The target is Ribonuclease Y from Methanosarcinaceae.

Target sequence: MISREKALQILKEEGCEEKVIAHCCVVSEVAVCLARKNIEAGRDVNVEFVEIGGLLHDLGRARSHGMDHAVIGAELAQKYNLDDAILKIIKKHIGAGLTPEEANYFGLPADDYMPRTWEEKIVAHADNIVKGDEVISLKKRLKILKERGVDKESRKRVKELAHEVDFETSDEMDDRIKDKSPVFIKK

Starting minibinder: SREEKRDKFRKLLQKYYGNGKGNFEEYKELFREKEPDVFSDNDIDVLLEAYEEAKKFFYMFSGLSGSDQ

Co-folded model of the target and the binder:
């Protein structure tokens, strides 16, 4: 397993812009916090895969800002002998994943672009609630998607992913905690 | 058909349409250079339609990316 420092070096060596690197750092931090909460809820989550997958999820933006950046990122990451689990996190991070129909529409290779593991789901969701280098609410992300014309089914999958991995286990959910979950990332 | 050709051009544009910056003239020249088997100057109107559609979908789906500013 590569270190956090090595992952940051990979982003720099491949030519990712500083704003992309800053974004990846925030996504990784949010994702690790989500991973720890999912572990507390009894799920088997590899925090190291979440951290490194989060840092590297946008590696492909060194080459492309299109929908293919996830595929390109996974291809670039192969050069560094990373665990296949990390490559899948990178490949599957767009929204709540891409259906076969969506992937074909965007001209991506035929493949599975749906998050399946907890690590894959957690990083994809973390990315959905980070805009640039700021944590945002799920509600704000869904509003952005709707205003940009993203179809109802794709928005529904983003909402369902969020509820799956970014939920409170308390019997009485505190709206303060829910609104501040990503903002109050603590050990 | 025209629709099939437009769809093919849209997919090729998405392959080449990296950061969403290039203008139509740049992509027209790119198609002349990289896609001579499927694109000729008789297809410029179809390419323009595909280009406008690709821009719309880039805008829509850039909202799915957290690094979008």
């Amino acid at each position: 397993m590569i270190s956090r420092e090595k992952a940051l070096q990979i982003l720099k060596e491949e030519g990712c812009e500083e704003k992309v690197i800053a974004h990846c750092c925030v996504v990784s931090e949010v994702a690790v916090c989500l991973a720890r909460k999912n572990i507390e809820a009894g799920r088997d989550v590899n925090v190291e895969f979440v951290e490194i997958g989060g840092l590297l999820h946008d590696l492909g933006r060194a080459r492309s800002h299109g929908m293919d950046h996830a595929v390109i990122g996974a291809e670039l990451a192969q050069k560094y002998n990373l665990d296949d689990a990390i490559l899948k996190i990178i490949k599957k991070h767009i929204g709540a994943g891409l259906t076969p129909e969506e992937a074909n529409y965007f001209g991506l290779p035929a493949d599975d672009y749906m998050p399946r593991t907890w690590e894959e789901k957690i990083v994809a969701h973390a990315d959905n609630i980070v805009k640039g280098d700021e944590v945002i609410s799920l509600k704000k992300r869904l509003k952005i998607l709707k205003e940009r014309g993203v179809d109802k089914e794709s928005r529904k999958r983003v909402k369902e992913l969020a509820h799956e991995v970014d939920f409170e286990t308390s019997d009485e959910m505190d709206d303060r905690i829910k609104d501040k979950s990503p903002v109050f990332i603590k050990k | 058909s025209r629709e099939e050709k437009r769809d093919k051009f849209r997919k090729l544009l998405q392959k080449y349409y990296g950061n969403g910056k290039g203008n139509f003239e740049e992509y027209k020249e790119l198609f002349r250079e990289k896609e001579p088997d499927v694109f000729s100057d008789n297809d410029i109107d179809v390419l323009l339609e595909a280009y406008e559609e690709a821009k719309k979908f880039f805008y829509m789906f850039s909202g799915l990316s957290g690094s979008d500013q």

Every structure and binding outcome described here is computed rather than measured.

Changing binder phenylalanine 57 to isoleucine is expected to tighten binding. From helix 3, the phenylalanine reaches only target Tyr105, whereas isoleucine also meets Met67 and Phe106, suggesting that its branched shape suits this hydrophobic patch. Binder Gln14 gains contacts with the same patch, although binder Arg10 and Glu53 each lose one with target Tyr105. This design becomes the incumbent, the one on which further substitutions are made.

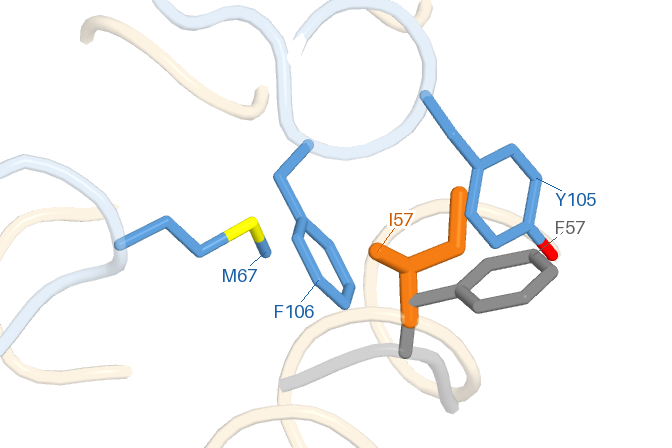
Phenylalanine 57 (gray) to isoleucine (orange), with target Met67, Tyr105 and Phe106 in blue. Only one of the repeated predictions is pictured each time, with dashes for its possible hydrogen bonds; the description keeps to bonds found in a majority of the models.

Glycine 66 to valine appears detrimental to predicted binding. In the binder's terminal loop, glycine hydrogen-bonds through its backbone to target Asp127 and Gly132. Valine trades those bonds for packing against target Asp127, Asn128 and Arg141, perhaps because a side chain keeps the backbone from settling close.

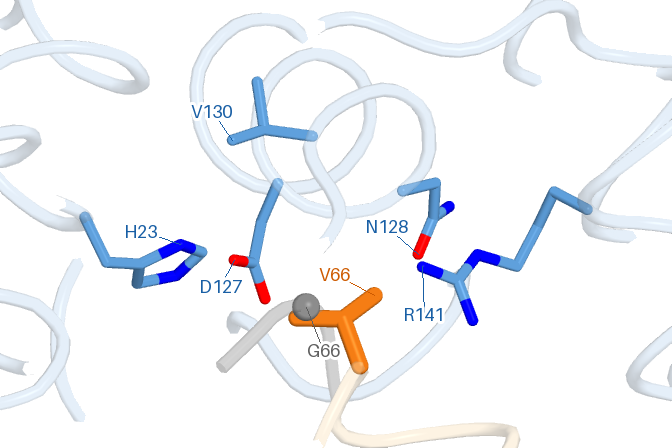
Glycine 66 to valine, with target Asp127, Asn128 and Arg141.

Phenylalanine 58 to tryptophan with glycine 66 to methionine is computed to be unfavorable. The larger ring only grazes target Met67, where phenylalanine rests. Methionine keeps the backbone bond to target Gly132 and reaches Lys131, Arg141 and Arg148, but neighboring binder Leu64 and Ser67 lose backbone bonds. Either substitution could contribute.

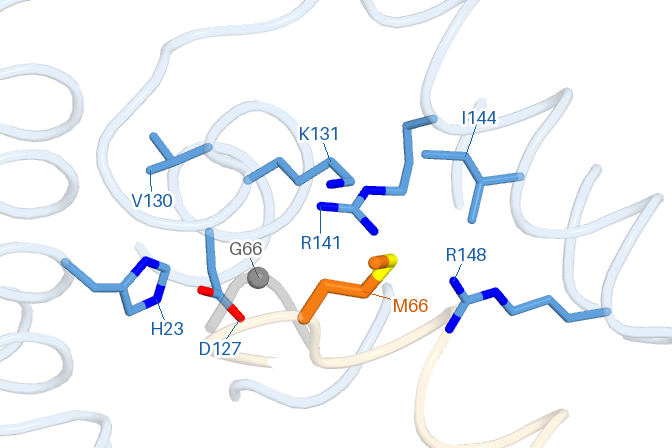
Glycine 66 to methionine, with target Lys131, Arg141 and Arg148.

The isoleucine 57 to glutamate variant shows reduced binding in the model. Glutamate hydrogen-bonds to target Tyr105 but gives up Met67 and Phe106. A charged group is probably a poor replacement for hydrocarbon against these nonpolar side chains.

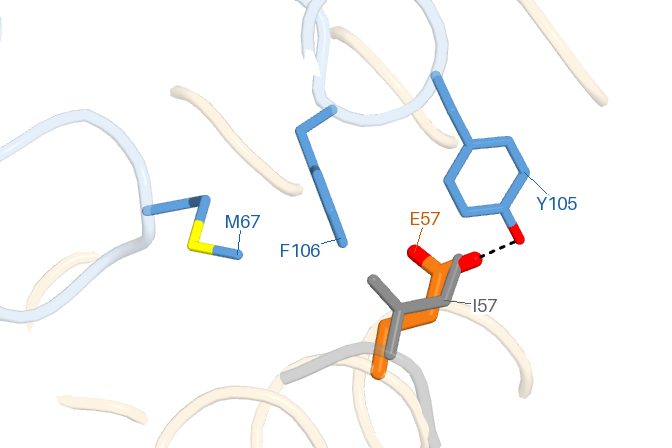
Isoleucine 57 to glutamate, with target Met67, Tyr105 and Phe106.

Introducing tyrosine 17 to methionine and asparagine 19 to arginine is predicted to raise binding. Both lie in helix 1, where position 17 has no stable target contact before or after. Asparagine merely brushes target His65, while arginine hydrogen-bonds to target Ser64 and forms a salt bridge with target Asp68. That charge pairing is a plausible explanation, though it is not tested alone. Both substitutions join the incumbent.

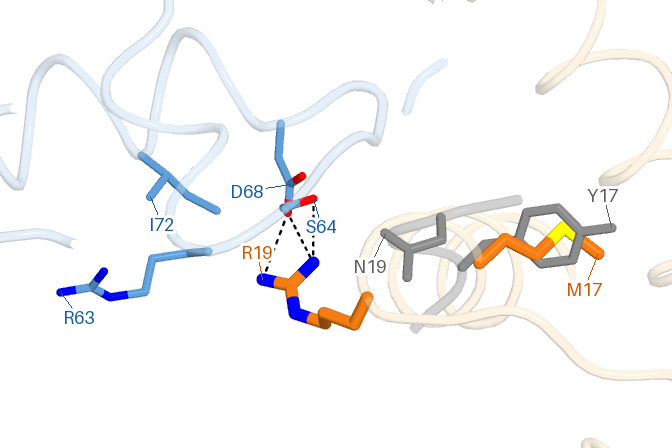
Asparagine 19 to arginine and tyrosine 17 to methionine near target Ser64 and Asp68, with the old binder laid onto the new pose.

If tyrosine 59 is changed to glutamate, modelled binding weakens. The helix 3 tyrosine lies against target Arg148, which glutamate hardly reaches despite its opposite charge. An aromatic face seems more useful here than an acid that forms no salt bridge.

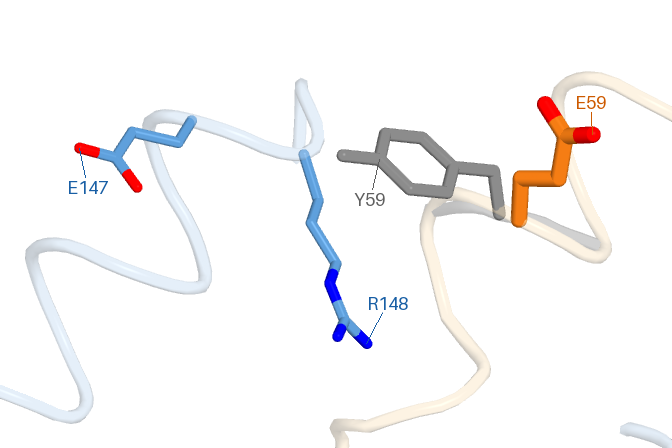
Tyrosine 59 to glutamate, with target Glu147 and Arg148.

One would expect the design with aspartate 68 to histidine and glutamine 69 to valine to bind about as tightly as the incumbent. Histidine forfeits the salt bridge to target Arg148, while valine leans on target Lys19 as glutamine does. The binder's tip seems tolerant, and neither substitution is kept.

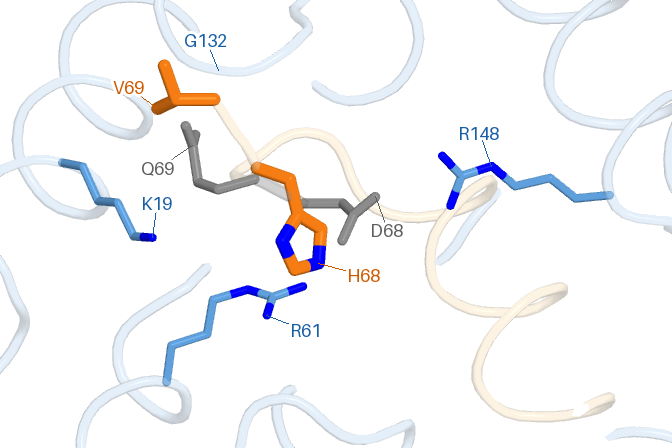
Aspartate 68 to histidine and glutamine 69 to valine, with target Lys19, Arg61 and Arg148.

Tyrosine 59 to aspartate with aspartate 68 to tryptophan appears severely detrimental in the prediction. Both original residues engage target Arg148, one by packing and one by charge. Removing them together may be too costly, but the variant cannot be placed reliably, so its contacts are unknown.

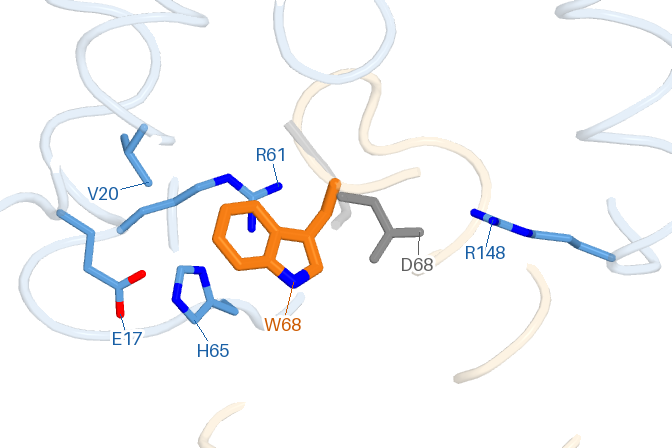
Aspartate 68 to tryptophan, with target Arg61, His65 and Arg148.

Serine 65 to tryptophan is computed to be strongly unfavorable. The loop serine hydrogen-bonds to target Arg61; tryptophan instead lodges among target residues including Ile94, Gly95 and Leu145. Binder Leu64 loses target Ile94, and binder Gly63 loses its bond to target Arg141. The bulky ring apparently gains its packing at its neighbors' expense.

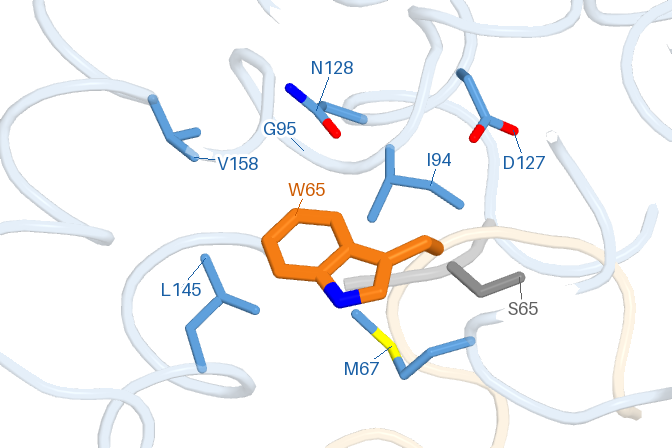
Serine 65 to tryptophan, with target Ile94, Gly95 and Leu145.

The design combining glycine 18 to glutamate and serine 67 to phenylalanine shows greatly reduced predicted binding. In the incumbent, glycine bonds backbone to backbone with target His65, and serine hydrogen-bonds to target His23, Asp58 and Arg61. Larger residues might crowd either site, but there is no trustworthy pose to tell.

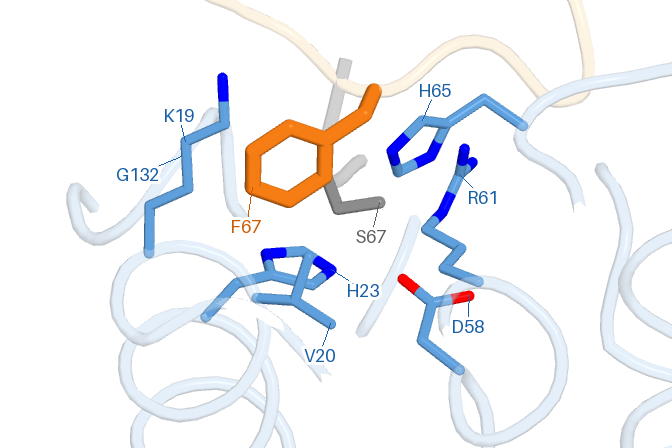
Serine 67 to phenylalanine, with target His23, Asp58 and Arg61.

Introducing isoleucine 57 to leucine and serine 62 to threonine is predicted to lower binding sharply. The isoleucine covers the target's hydrophobic patch, and the serine hydrogen-bonds to target Arg148. Both substitutions look conservative, and with the variant's placement uncertain, contacts do not explain the drop.

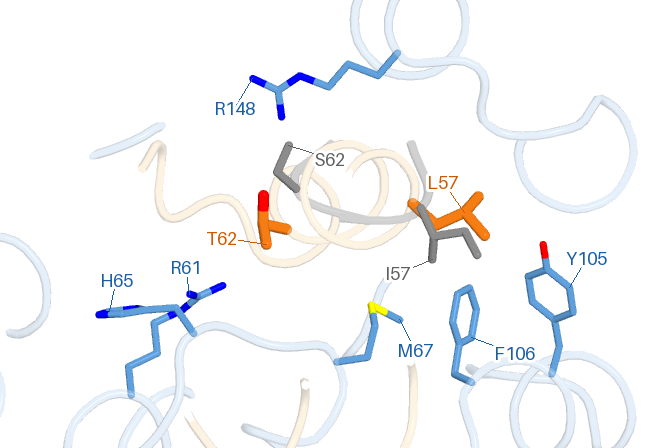
Isoleucine 57 to leucine and serine 62 to threonine, with target Met67, Tyr105, Phe106 and Arg148.

If glycine 66 is changed to tyrosine, computed binding weakens greatly. The incumbent's backbone bond to target Gly132 cannot be assessed in the variant, which has no dependable pose. As with valine and methionine, the loop may need glycine's small size or flexibility.

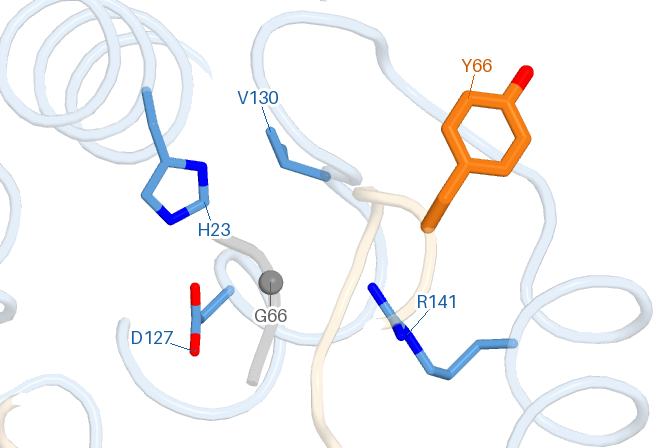
Glycine 66 to tyrosine near target His23, Asp127 and Arg141, with the variant laid onto the earlier design's pose.

One would expect glutamine 14 to leucine with serine 62 to glutamate to give tighter binding than the incumbent. Glutamine touches target Met67 and bonds to the backbone of Phe106; leucine instead offers Phe106 a nonpolar surface. Glutamate turns the hydrogen bond with target Arg148 into a salt bridge. Either could supply the gain, and both are carried forward.

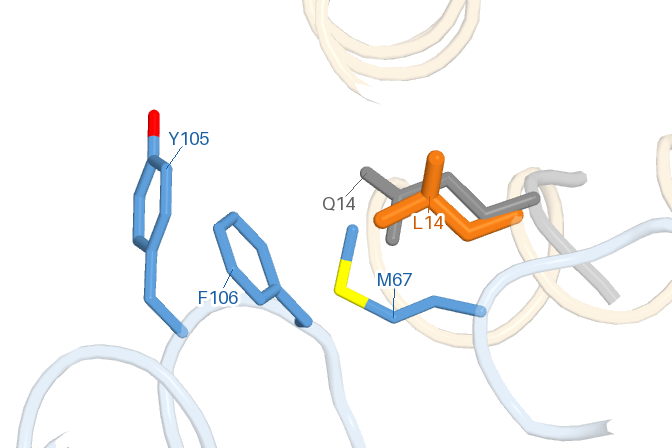
Glutamine 14 to leucine, with target Met67, Tyr105 and Phe106.

Lysine 15 to tyrosine appears beneficial to modelled binding. Both side chains only skim target Asp68 from helix 1, and no new contact arises, so the interface does not account for the gain. The incumbent takes on the tyrosine.

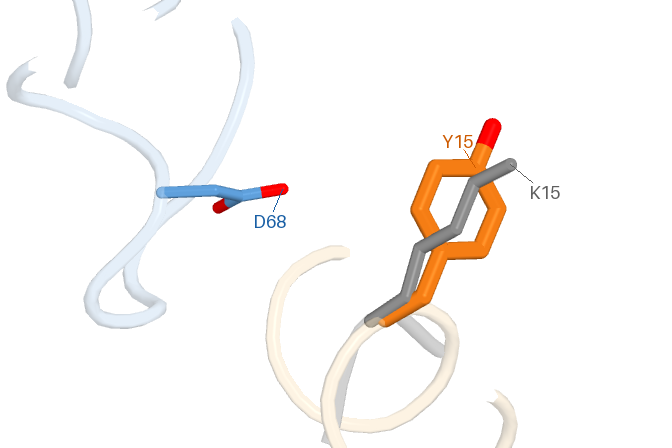
Lysine 15 to tyrosine, with target Asp68.

Serine 65 to aspartate with glycine 66 to tyrosine is predicted to be unfavorable. The binder shifts, with aspartate leaving target Arg61 for a salt bridge to Lys131. Tyrosine abandons glycine's backbone bonds to target His23 and Gly132 for contacts with target Glu17, Lys19, Val20 and His65. These seemingly fail to repay the loss of the original loop arrangement.

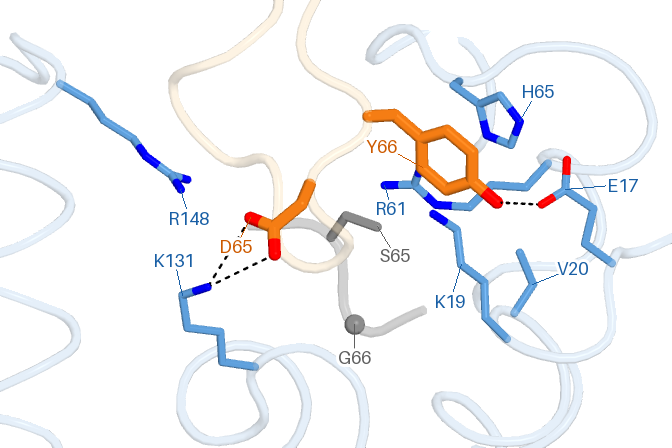
Glycine 66 to tyrosine and serine 65 to aspartate near target Glu17, Arg61 and Lys131, with the old binder laid onto the new pose.

The phenylalanine 61 to aspartate variant shows reduced computed binding. The helix 3 ring nestles among target Gly66, Met67, His69 and Ile94. Aspartate retains only Met67, adding a hydrogen bond to its backbone, which probably cannot replace the broad packing.

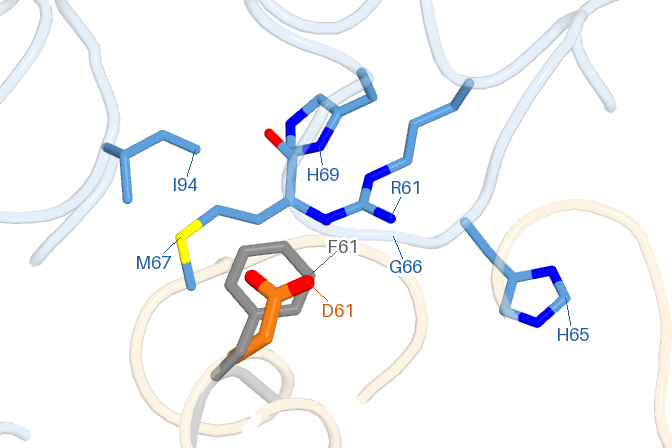
Phenylalanine 61 to aspartate, with target Gly66, Met67, His69 and Ile94.

Introducing aspartate 68 to glutamate is expected to leave binding essentially intact. In this incumbent, the aspartate only brushes target Lys131, Gly132 and Arg148, and glutamate likewise grazes Lys131. Little seems at stake, and the aspartate stays.

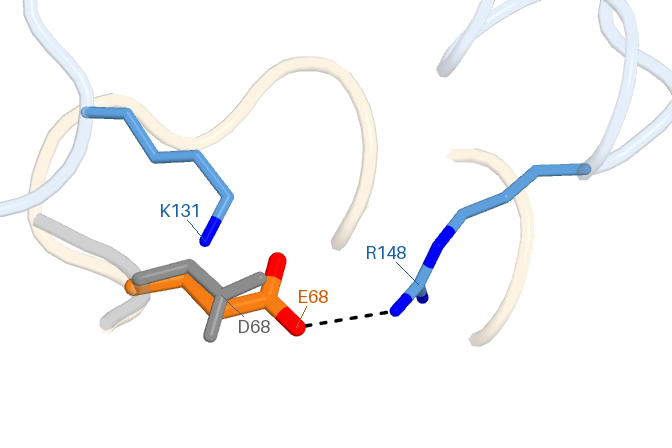
Aspartate 68 to glutamate, with target Lys131 and Arg148.

If phenylalanine 58 to tryptophan and serine 67 to alanine are introduced, predicted binding stays about the same. Tryptophan keeps the contact with target Gly66 and adds His65. Alanine loses serine's hydrogen bonds but still fits against target His23 and Arg61. The effects may be small or may cancel, and the incumbent stands.

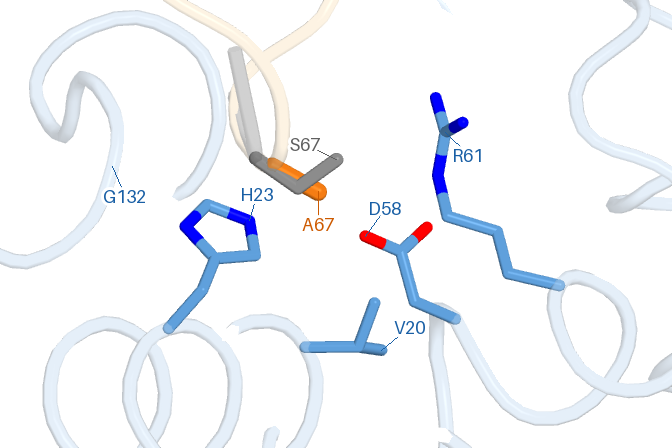
Serine 67 to alanine, with target His23, Asp58 and Arg61.

The best design overall carries Leu14, Tyr15, Met17, Arg19, Ile57 and Glu62, and is predicted to bind far better than the start.

Its sequence is: SREEKRDKFRKLLLYYMGRGKGNFEEYKELFREKEPDVFSDNDIDVLLEAYEEAKKIFYMFEGLSGSDQ

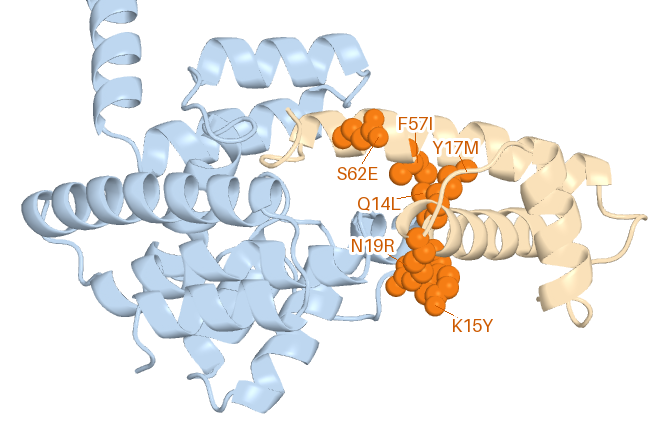
The final complex, with the target pale blue, the binder pale orange and side chains that differ from the start as orange spheres.

The predictions favor a binder that covers the target's nonpolar surface, with Ile57 against target Tyr105 and Phe106, and Phe61 against target Met67 and Ile94. Acids at either position are disfavored. At target Arg148, they favor the ring of binder Tyr59 over an acid. Binder Glu62 pairing with that arginine, Arg19 pairing with target Asp68, and Leu14 resting on target Phe106 also belong to favored designs, though each is tested only alongside another substitution. Tyrosine is preferred to lysine at binder position 15 for no evident structural reason.

In the binder's terminal loop, the predictions favor small residues: serine at 65 for target Arg61, glycine at 66 for backbone bonds to target His23 and Gly132, and serine or perhaps alanine at 67. Positions 68 and 69 allow some variation, but bulky side chains at 65 through 67 are best avoided, even when they make new contacts.